Shaping a nanobody against SdhE

The target is SdhE, an FAD assembly factor from Alphaproteobacteria, and the binder is a nanobody of 115 residues.

Target sequence: MTVIPDSPDVVLRPKQKAVLFRAMRRTMSEVERIMQRFIAQELVHMDDVACDRFSELLNQSDADLWDWLTGIKTPPVSVNREDLHRLERYRRE

Starting nanobody: QVQLVESGGGLVQAGGSLRLSCAASGFTVSNNDMYWYRQAPGKEREWVAAILSELDATEYADSVKGRFTISRDNAKNTVYLQMNSLKPEDTAVYYCYVFVSRPYWGQGTQVTVSA

Backbone model:
């Protein structure tokens, strides 16, 4: 079964490419899997404001992200809880 | 339709070199960030290198910095991974990857580095 569609007509905007780059170069495999699922489903729909927020979130270390996503630690108030919850959806999928 | 076809893998002695190719169709490599990943037997897939379309910037995982070089040939719509000073721990299936409208992976090419 081919899972590859016809020729794509969408080129990612620079801020989407910045999110992609940060998401794709993780060092913890559990975080990498979350990121790959997240960008597969969400990246093409993200506006520049969302991209800026996620780029900042994805600058956090893999260890911090993992602790927050698993509930081992409470994220600081500066972390957008809705954005974190969007990532958490992909932890169990 | 988007396709990625990796080639150039093989068996090589430690200290040797290989050049991998990723022939792309259905999109233009110069307009898209391109990535190499690898997966060793029994291990999780890991990122190796990236070449960014906007700045022609390259980035590498620490384990390969100074030994591997990613590049592209826009006329051939192909991305390369030049691998020098190969070590047995570089043994893996190597995949190229692009996100255009969604993720696309190639089928991979085997690299085996003997002691």
């Amino acid at each position: 079964m081919t899972v590859i569609p016809d020729s794509p007509d969408v080129v990612l905007r620079p801020k989407q490419k910045a999110v992609l780059f940060r998401a794709m170069r993780r060092t913890m495999s559990e975080v990498e899997r979350i990121m790959q699922r997240f960008i597969a489903q969400e990246l093409v729909h993200m506006d520049d404001v969302a991209c800026d927020r996620f780029s900042e979130l994805l600058n956090q270390s893999d260890a911090d992200l993992w602790d927050w996503l698993t509930g081992i630690k409470t994220p600081p108030v500066s972390v957008n809880r809705e954005d974190l919850h969007r990532l958490e959806r992909y932890r169990r999928e | 339709q988007v396709q990625l076809v990796e080639s150039g893998g093989g068996l090589v002695q430690a200290g040797g070199s290989l050049r991998l190719s990723c022939a792309a169709s259905g999109f233009t490599v110069s307009n898209n960030d391109m990535y190499w990943y690898r997966q060793a037997p029994g291990k999780e897939r890991e990122w190796v290198a990236a070449i960014l379309s906007e700045l022609d910037a390259t980035e590498y995982a620490d384990s390969v910095k100074g030994r591997f070089t990613i590049s592209r040939d826009n006329a051939k719509n192909t991305v390369y991974l030049q691998m020098n000073s190969l070590k047995p721990e570089d043994t893996a299936v190597y995949y190229c990857y692009v996100f255009v409208s969604r993720p696309y992976w190639g089928q991979g090419t085997q690299v085996t580095v003997s002691a």

Numbering is sequential along each chain, not by an antibody scheme. Structures are computed and the effect of each replacement is inferred from a model, so nothing here is measured.

The site on the target combines a helical surface, including K17, L20, F21, M24, I39, A40 and L43, with loop residues such as D9 to L12 and R25. The nanobody meets it with all three CDR loops and some framework. Each mutant is made from the best design so far, called the reference, and compared with it.

What happens with N32Y/E54D, in CDR1 and CDR2? The mutant scores below the reference. Neither original residue has a steady contact with the target, yet the model can no longer place the nanobody confidently. The contacts do not explain this, and the bulkier ring cannot be judged apart from the shorter acid.

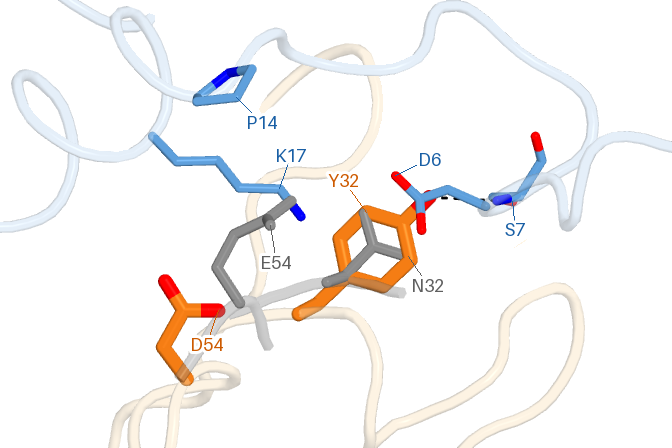
N32Y/E54D near target residues D6, S7, P14 and K17, with old side chains gray, new ones orange and the target's residues blue. In every panel, a dashed line is a polar contact in that particular model; a bond that most other predictions lack is treated as absent in the text.

How does S53R in CDR2 fare? It is predicted to be harmless, but no help. The serine hydrogen-bonds to the target's K17. With arginine the nanobody takes a different pose, in which the new side chain touches and hydrogen-bonds to the target's N59 while lying near the like charge of its R22. A similar outcome can thus hide a different interface, and the serine stays.

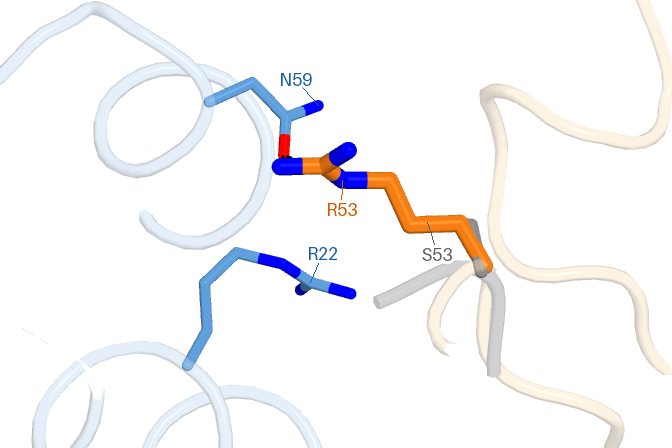
S53R with target residues R22 and N59, the old binder laid onto the new pose.

What about E59F in CDR2 together with Y97I in CDR3? This mutant is far less likely to bind, by the model. In the reference, E59 rests against the target's F21 and Y97 against its M24, while the mutant has no reliable pose. Both replacements add hydrophobic character, so that alone is evidently not enough, though either could be responsible.

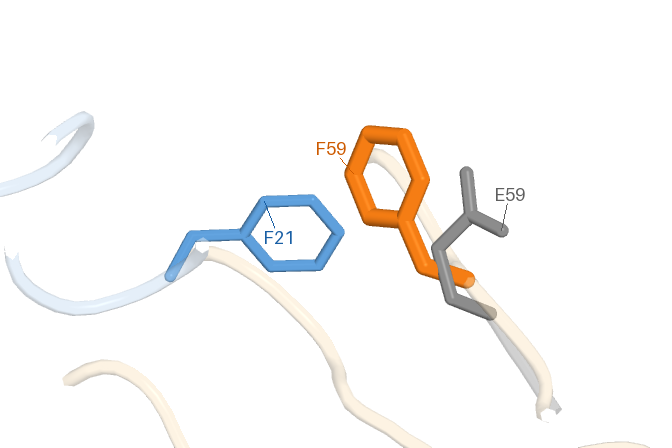
E59F beside the target's F21.

Does R102G in CDR3 make a difference? The score is about level with the reference. Neither arginine nor glycine holds a steady contact here, which suggests that the interface does not rely on this long, charged side chain. The reference is kept.

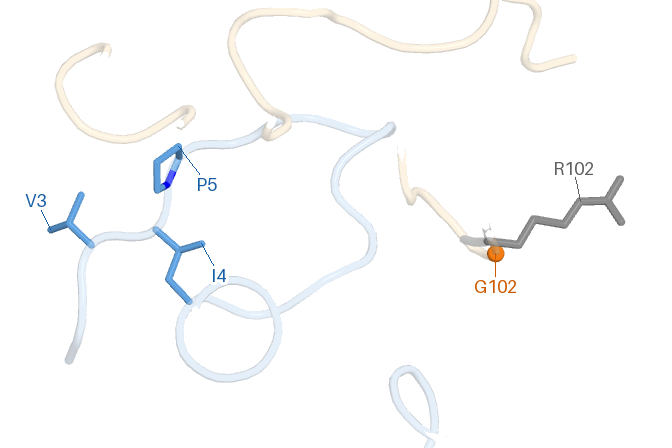
R102G near the target's V3, I4 and P5.

What does D33T do in CDR1? It is predicted to impair binding severely. The aspartate only grazes the target's K17, but with threonine the model finds no convincing arrangement. A negative charge near that lysine may matter more than the light contact suggests, or the aspartate may help shape the loop.

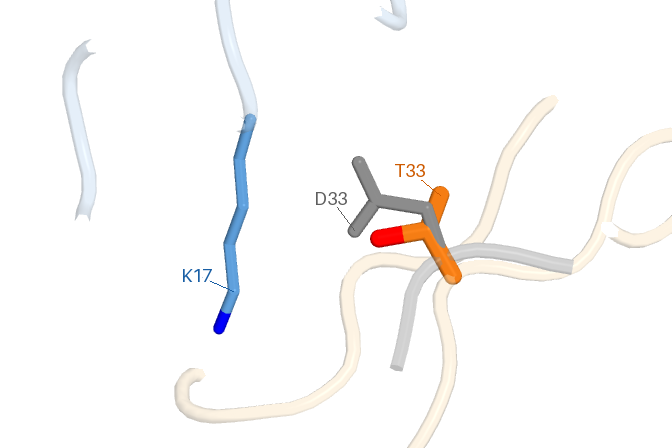
D33T beside the target's K17.

And Y35F in CDR1, combined with S53K in CDR2? The pair scores far below the reference. Y35 lies against the target's F21 and M24, and S53 bonds to its K17, but the mutant's position is uncertain. Losing the tyrosine hydroxyl could be costly, as could bringing lysine near lysine. Since arginine at 53 is tolerated in another pose, positive charge alone is an incomplete explanation.

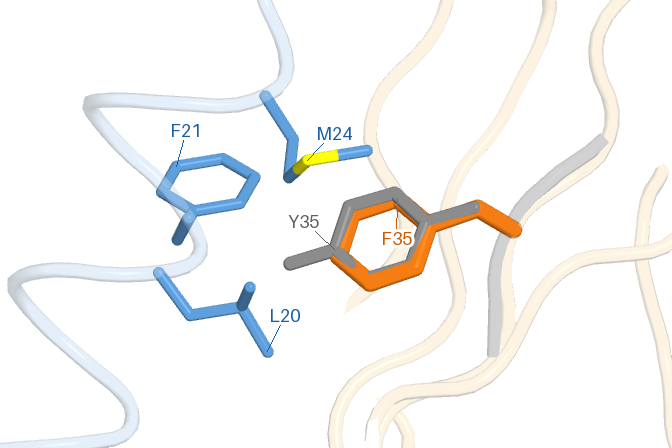
Y35F with the target's L20, F21 and M24, the mutant laid onto the earlier design's pose.

How does the model respond to L52K/R102W, in CDR2 and CDR3? It predicts serious harm and offers no trustworthy pose. L52 normally presses on the target's F21, a nonpolar contact that a charged lysine may suit poorly. R102 has no steady partner, but tolerating glycine there does not imply room for tryptophan, so the cause remains open.

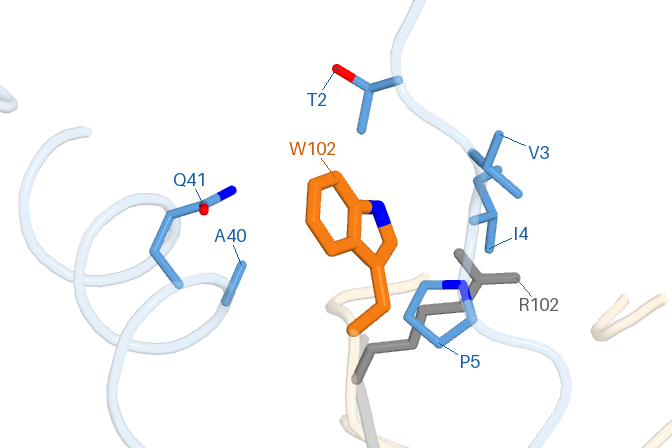
R102W near the target's T2 to P5, A40 and Q41.

What comes of Y35M in CDR1 with F99V in CDR3? Predicted binding is greatly impaired. Y35 covers the target's F21 and M24, while F99 nestles among its L12, L20, I39 and L43. The mutant gives up both aromatic rings, plausibly thinning the hydrophobic center of the interface, and no longer docks with confidence.

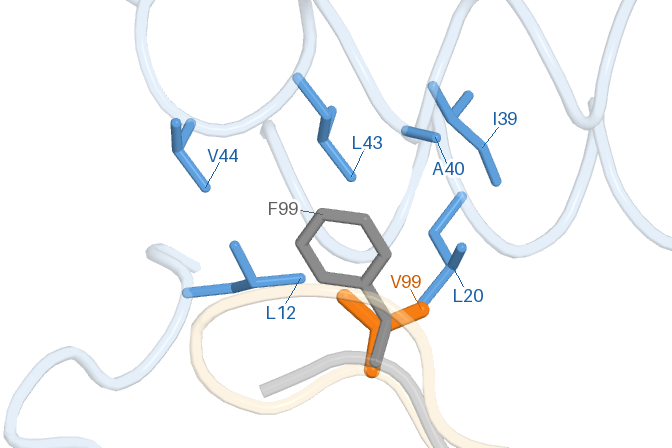
F99V among the target's L12, L20, I39, A40, L43 and V44, the mutant laid onto the earlier design's pose.

What does F99V do alone? It scores below the reference, though by less than the pair does, and the pose is again unreliable. Valine probably cannot fill the hydrophobic hollow that phenylalanine occupies. The steeper fall of the double mutant suggests that Y35M adds a cost of its own in that setting.

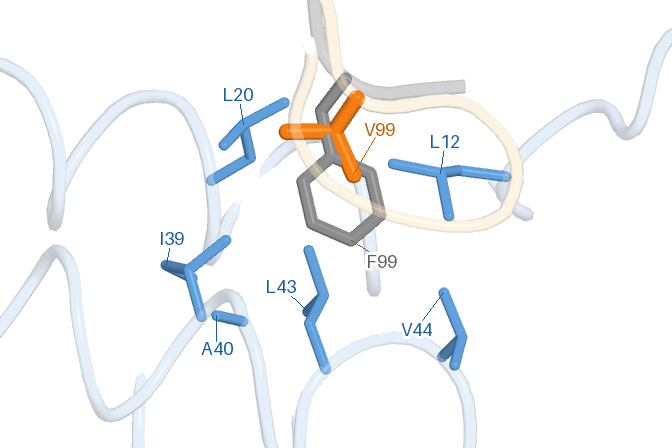
F99V with the target's L12, L20, I39, A40, L43 and V44.

Where does P103D in CDR3 leave the design? Far less likely to bind, according to the model, which cannot settle on a pose. The proline sits against the target's A40. Aspartate would bring a charge to that small nonpolar surface and also release proline's constraint on the loop, and either effect could explain the loss.

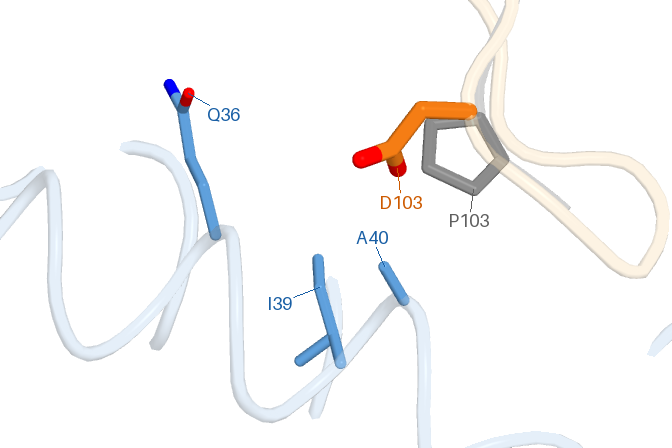
P103D near the target's Q36, I39 and A40, the mutant laid onto the earlier design's pose.

What is the effect of Y97F in CDR3? It is predicted to improve binding, and becomes the new reference. The ring still lies against the target's M24, and the nanobody's S101 gains a contact with the target's V10. Removing the hydroxyl preserves the ring's shape while making it less polar, which plausibly suits a methionine neighbor.

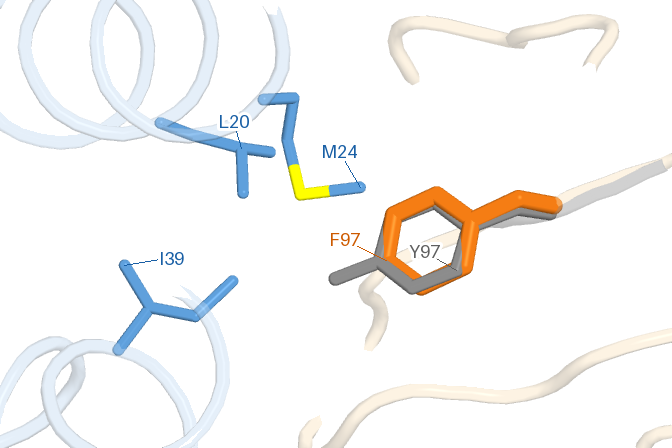
Y97F with the target's L20, M24 and I39.

Now take the same exchange further along CDR3: what does Y104F do? It makes essentially no difference to the score. Neither ring keeps a steady contact with the target, so the hydroxyl presumably has little to win or lose here. The tyrosine is retained.

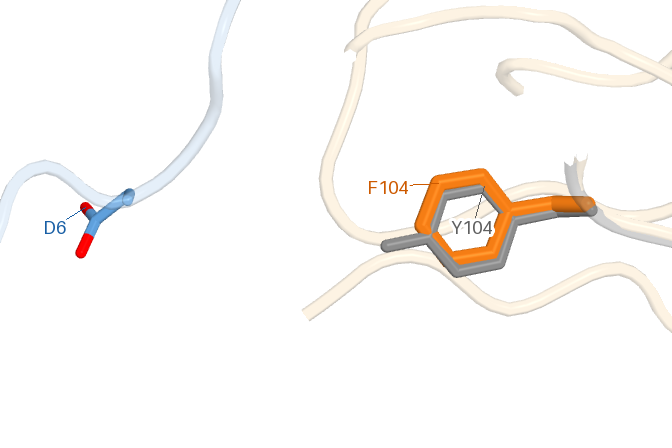
Y104F near the target's D6.

How about N31Q in CDR1 with A50F in CDR2? The combination is predicted to be very harmful, leaving no dependable pose. N31 makes a backbone hydrogen bond with the target's K17, and A50 just brushes its F21. Phenylalanine may crowd a space sized for alanine, but the longer amide at 31 could also disturb its loop, and this mutant cannot separate the two.

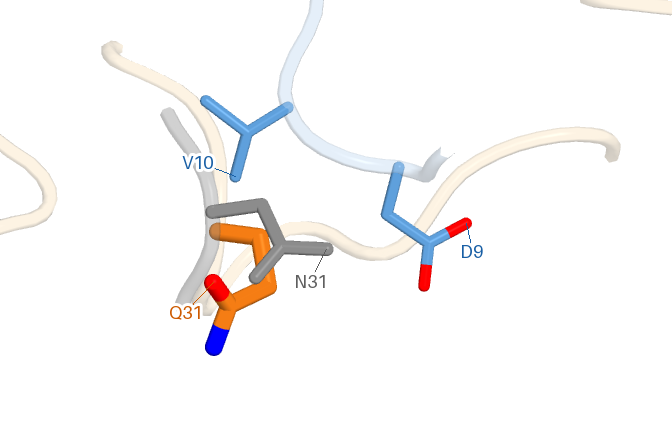
N31Q near the target's D9 and V10.

What happens with F99L in CDR3? It scores far below the reference, and its placement is doubtful. Leucine is hydrophobic, yet like valine it does not stand in for phenylalanine among the target's L12, L20, I39 and L43. Taken together, these mutants suggest that the hollow calls for the size and flat shape of a ring.

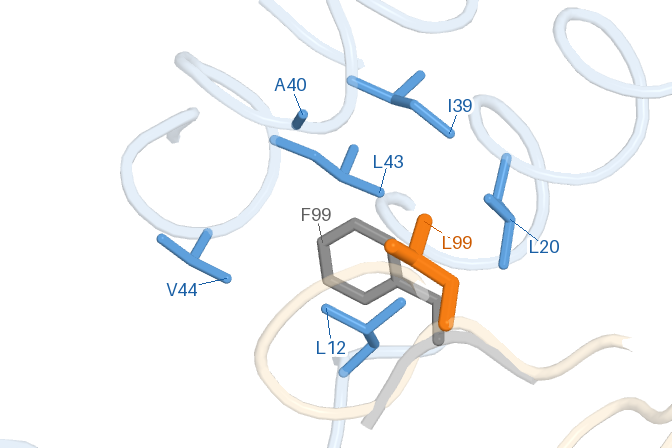
F99L among the target's L12, L20, I39, A40, L43 and V44, the mutant laid onto the earlier design's pose.

What if CDR3 carries Y104R? The replacement is predicted to be neutral and is not carried forward. Arginine finds no steady partner, just as tyrosine and phenylalanine find none. The nanobody's S101 loses touch with the target's V10 without an evident penalty, so that contact is unlikely to be the whole reason for the gain from Y97F.

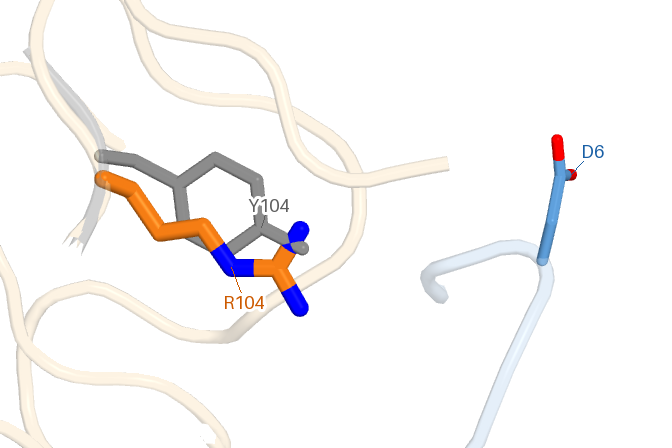
Y104R near the target's D6.

What follows from G26Y in CDR1 and S101P in CDR3? The mutant is much less likely to bind, by the model. G26 skims the target's S7 and P8, and tyrosine skims only P8. Proline at 101 meets the target's D6 and V44 in place of V10, while the nanobody's Y35 loses a contact with the target's L20. Both replacements restrict the backbone, so either may shift the loops unfavorably.

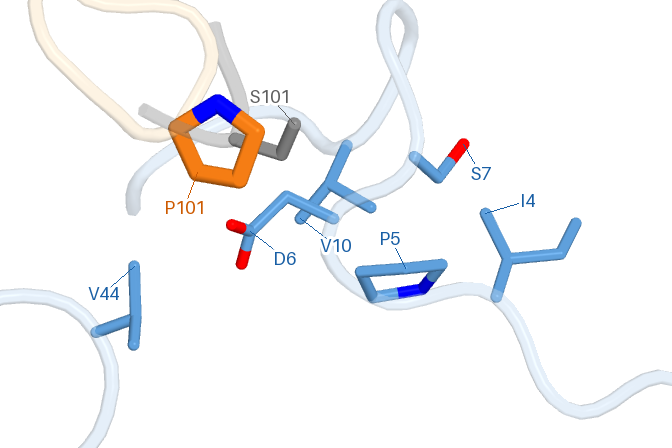
S101P with the target's I4 to S7, V10 and V44.

How does N32H in CDR1 compare? It is predicted to be helpful, and takes over as the reference. Where asparagine has no steady contact, histidine hydrogen-bonds to the target's D9 and leans on both D9 and V11. A compact polar ring seems suited to this mix of acid and nonpolar surface. Tyrosine here scored lower, perhaps because it is longer, but it was tested only alongside E54D.

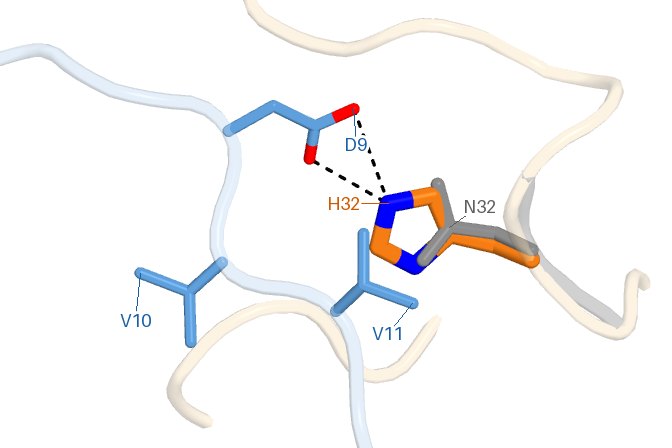
N32H with the target's D9, V10 and V11.

What is the result of M34I in CDR1 with V100T in CDR3? The pair scores above the reference and replaces it. Neither side chain at 34 has a steady contact with the target. V100 rests on the target's V10, whereas threonine only lightly touches V10 and L12. These contacts do not account for the gain, and neither replacement can be credited alone.

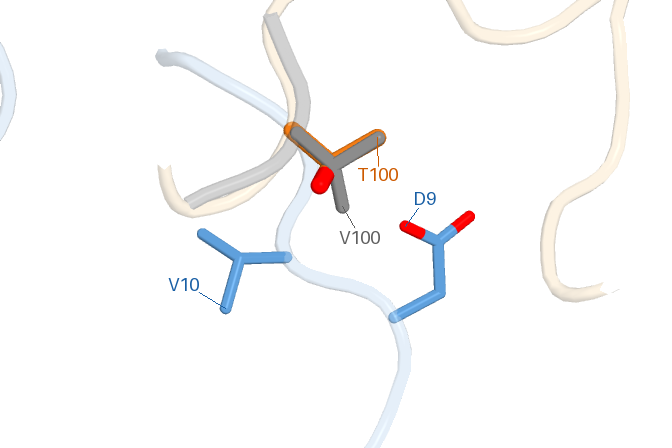
V100T near the target's D9 and V10.

And what of F27Y in CDR1 with F97L in CDR3? They are predicted to impair binding heavily, and the model loses confidence in the pose. F27 makes only glancing contact with the target's D9, while F97 lies on its M24. Both mutants lacking a ring at 97 fare badly, which hints that it matters, but each carries a second replacement.

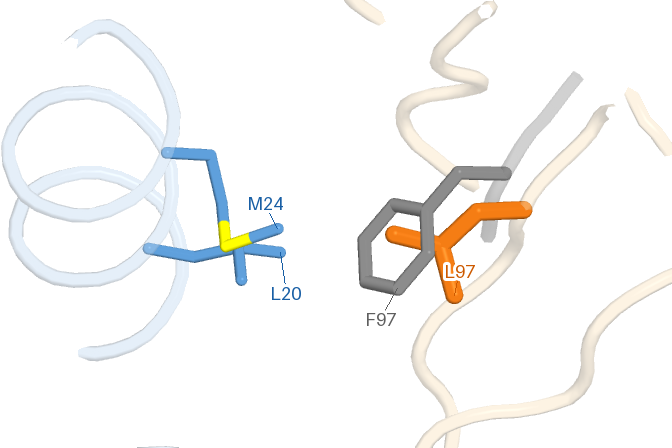
F97L beside the target's L20 and M24.

The best design overall carries N32H/M34I/Y97F/V100T. It scores far above the starting nanobody, and the model is confident in its interface.

Final nanobody: QVQLVESGGGLVQAGGSLRLSCAASGFTVSNHDIYWYRQAPGKEREWVAAILSELDATEYADSVKGRFTISRDNAKNTVYLQMNSLKPEDTAVYYCFVFTSRPYWGQGTQVTVSA

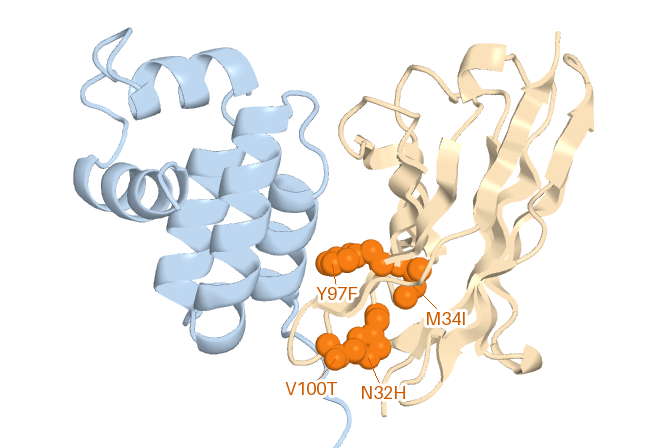
The whole final complex, with the target pale blue, the binder pale orange and side chains that differ from the start as orange spheres.

So what does this target want from a binder? The predictions favor an aromatic center: the nanobody's F99 among the target's L12, L20, I39 and L43, and its F97 on M24, where phenylalanine outdoes tyrosine. The final model also gathers the nanobody's Y35, Y37 and W105 around M24, with Y35 and Y37 hydrogen-bonding to the target's backbone. The binder's L52 and E59 lie on the target's F21, and its P103 on A40.

Around that center, the predictions favor polar partners: H32 for the target's D9, and N31, D33 and S53 around its K17. In the framework, E44 forms a salt bridge with the target's R33 and W47 rests on its R25, though neither is varied here. I34 and T100 are favored as a pair.

The clearest things to avoid, by the model, are smaller aliphatic side chains at binder position 99, aspartate in place of P103 and threonine in place of D33. Replacements at 35, 50, 52 and 59 deserve caution, although they score poorly only in combinations, never having been tried alone. Position 104, and position 102 when trimmed to glycine, tolerate change but offer no predicted gain.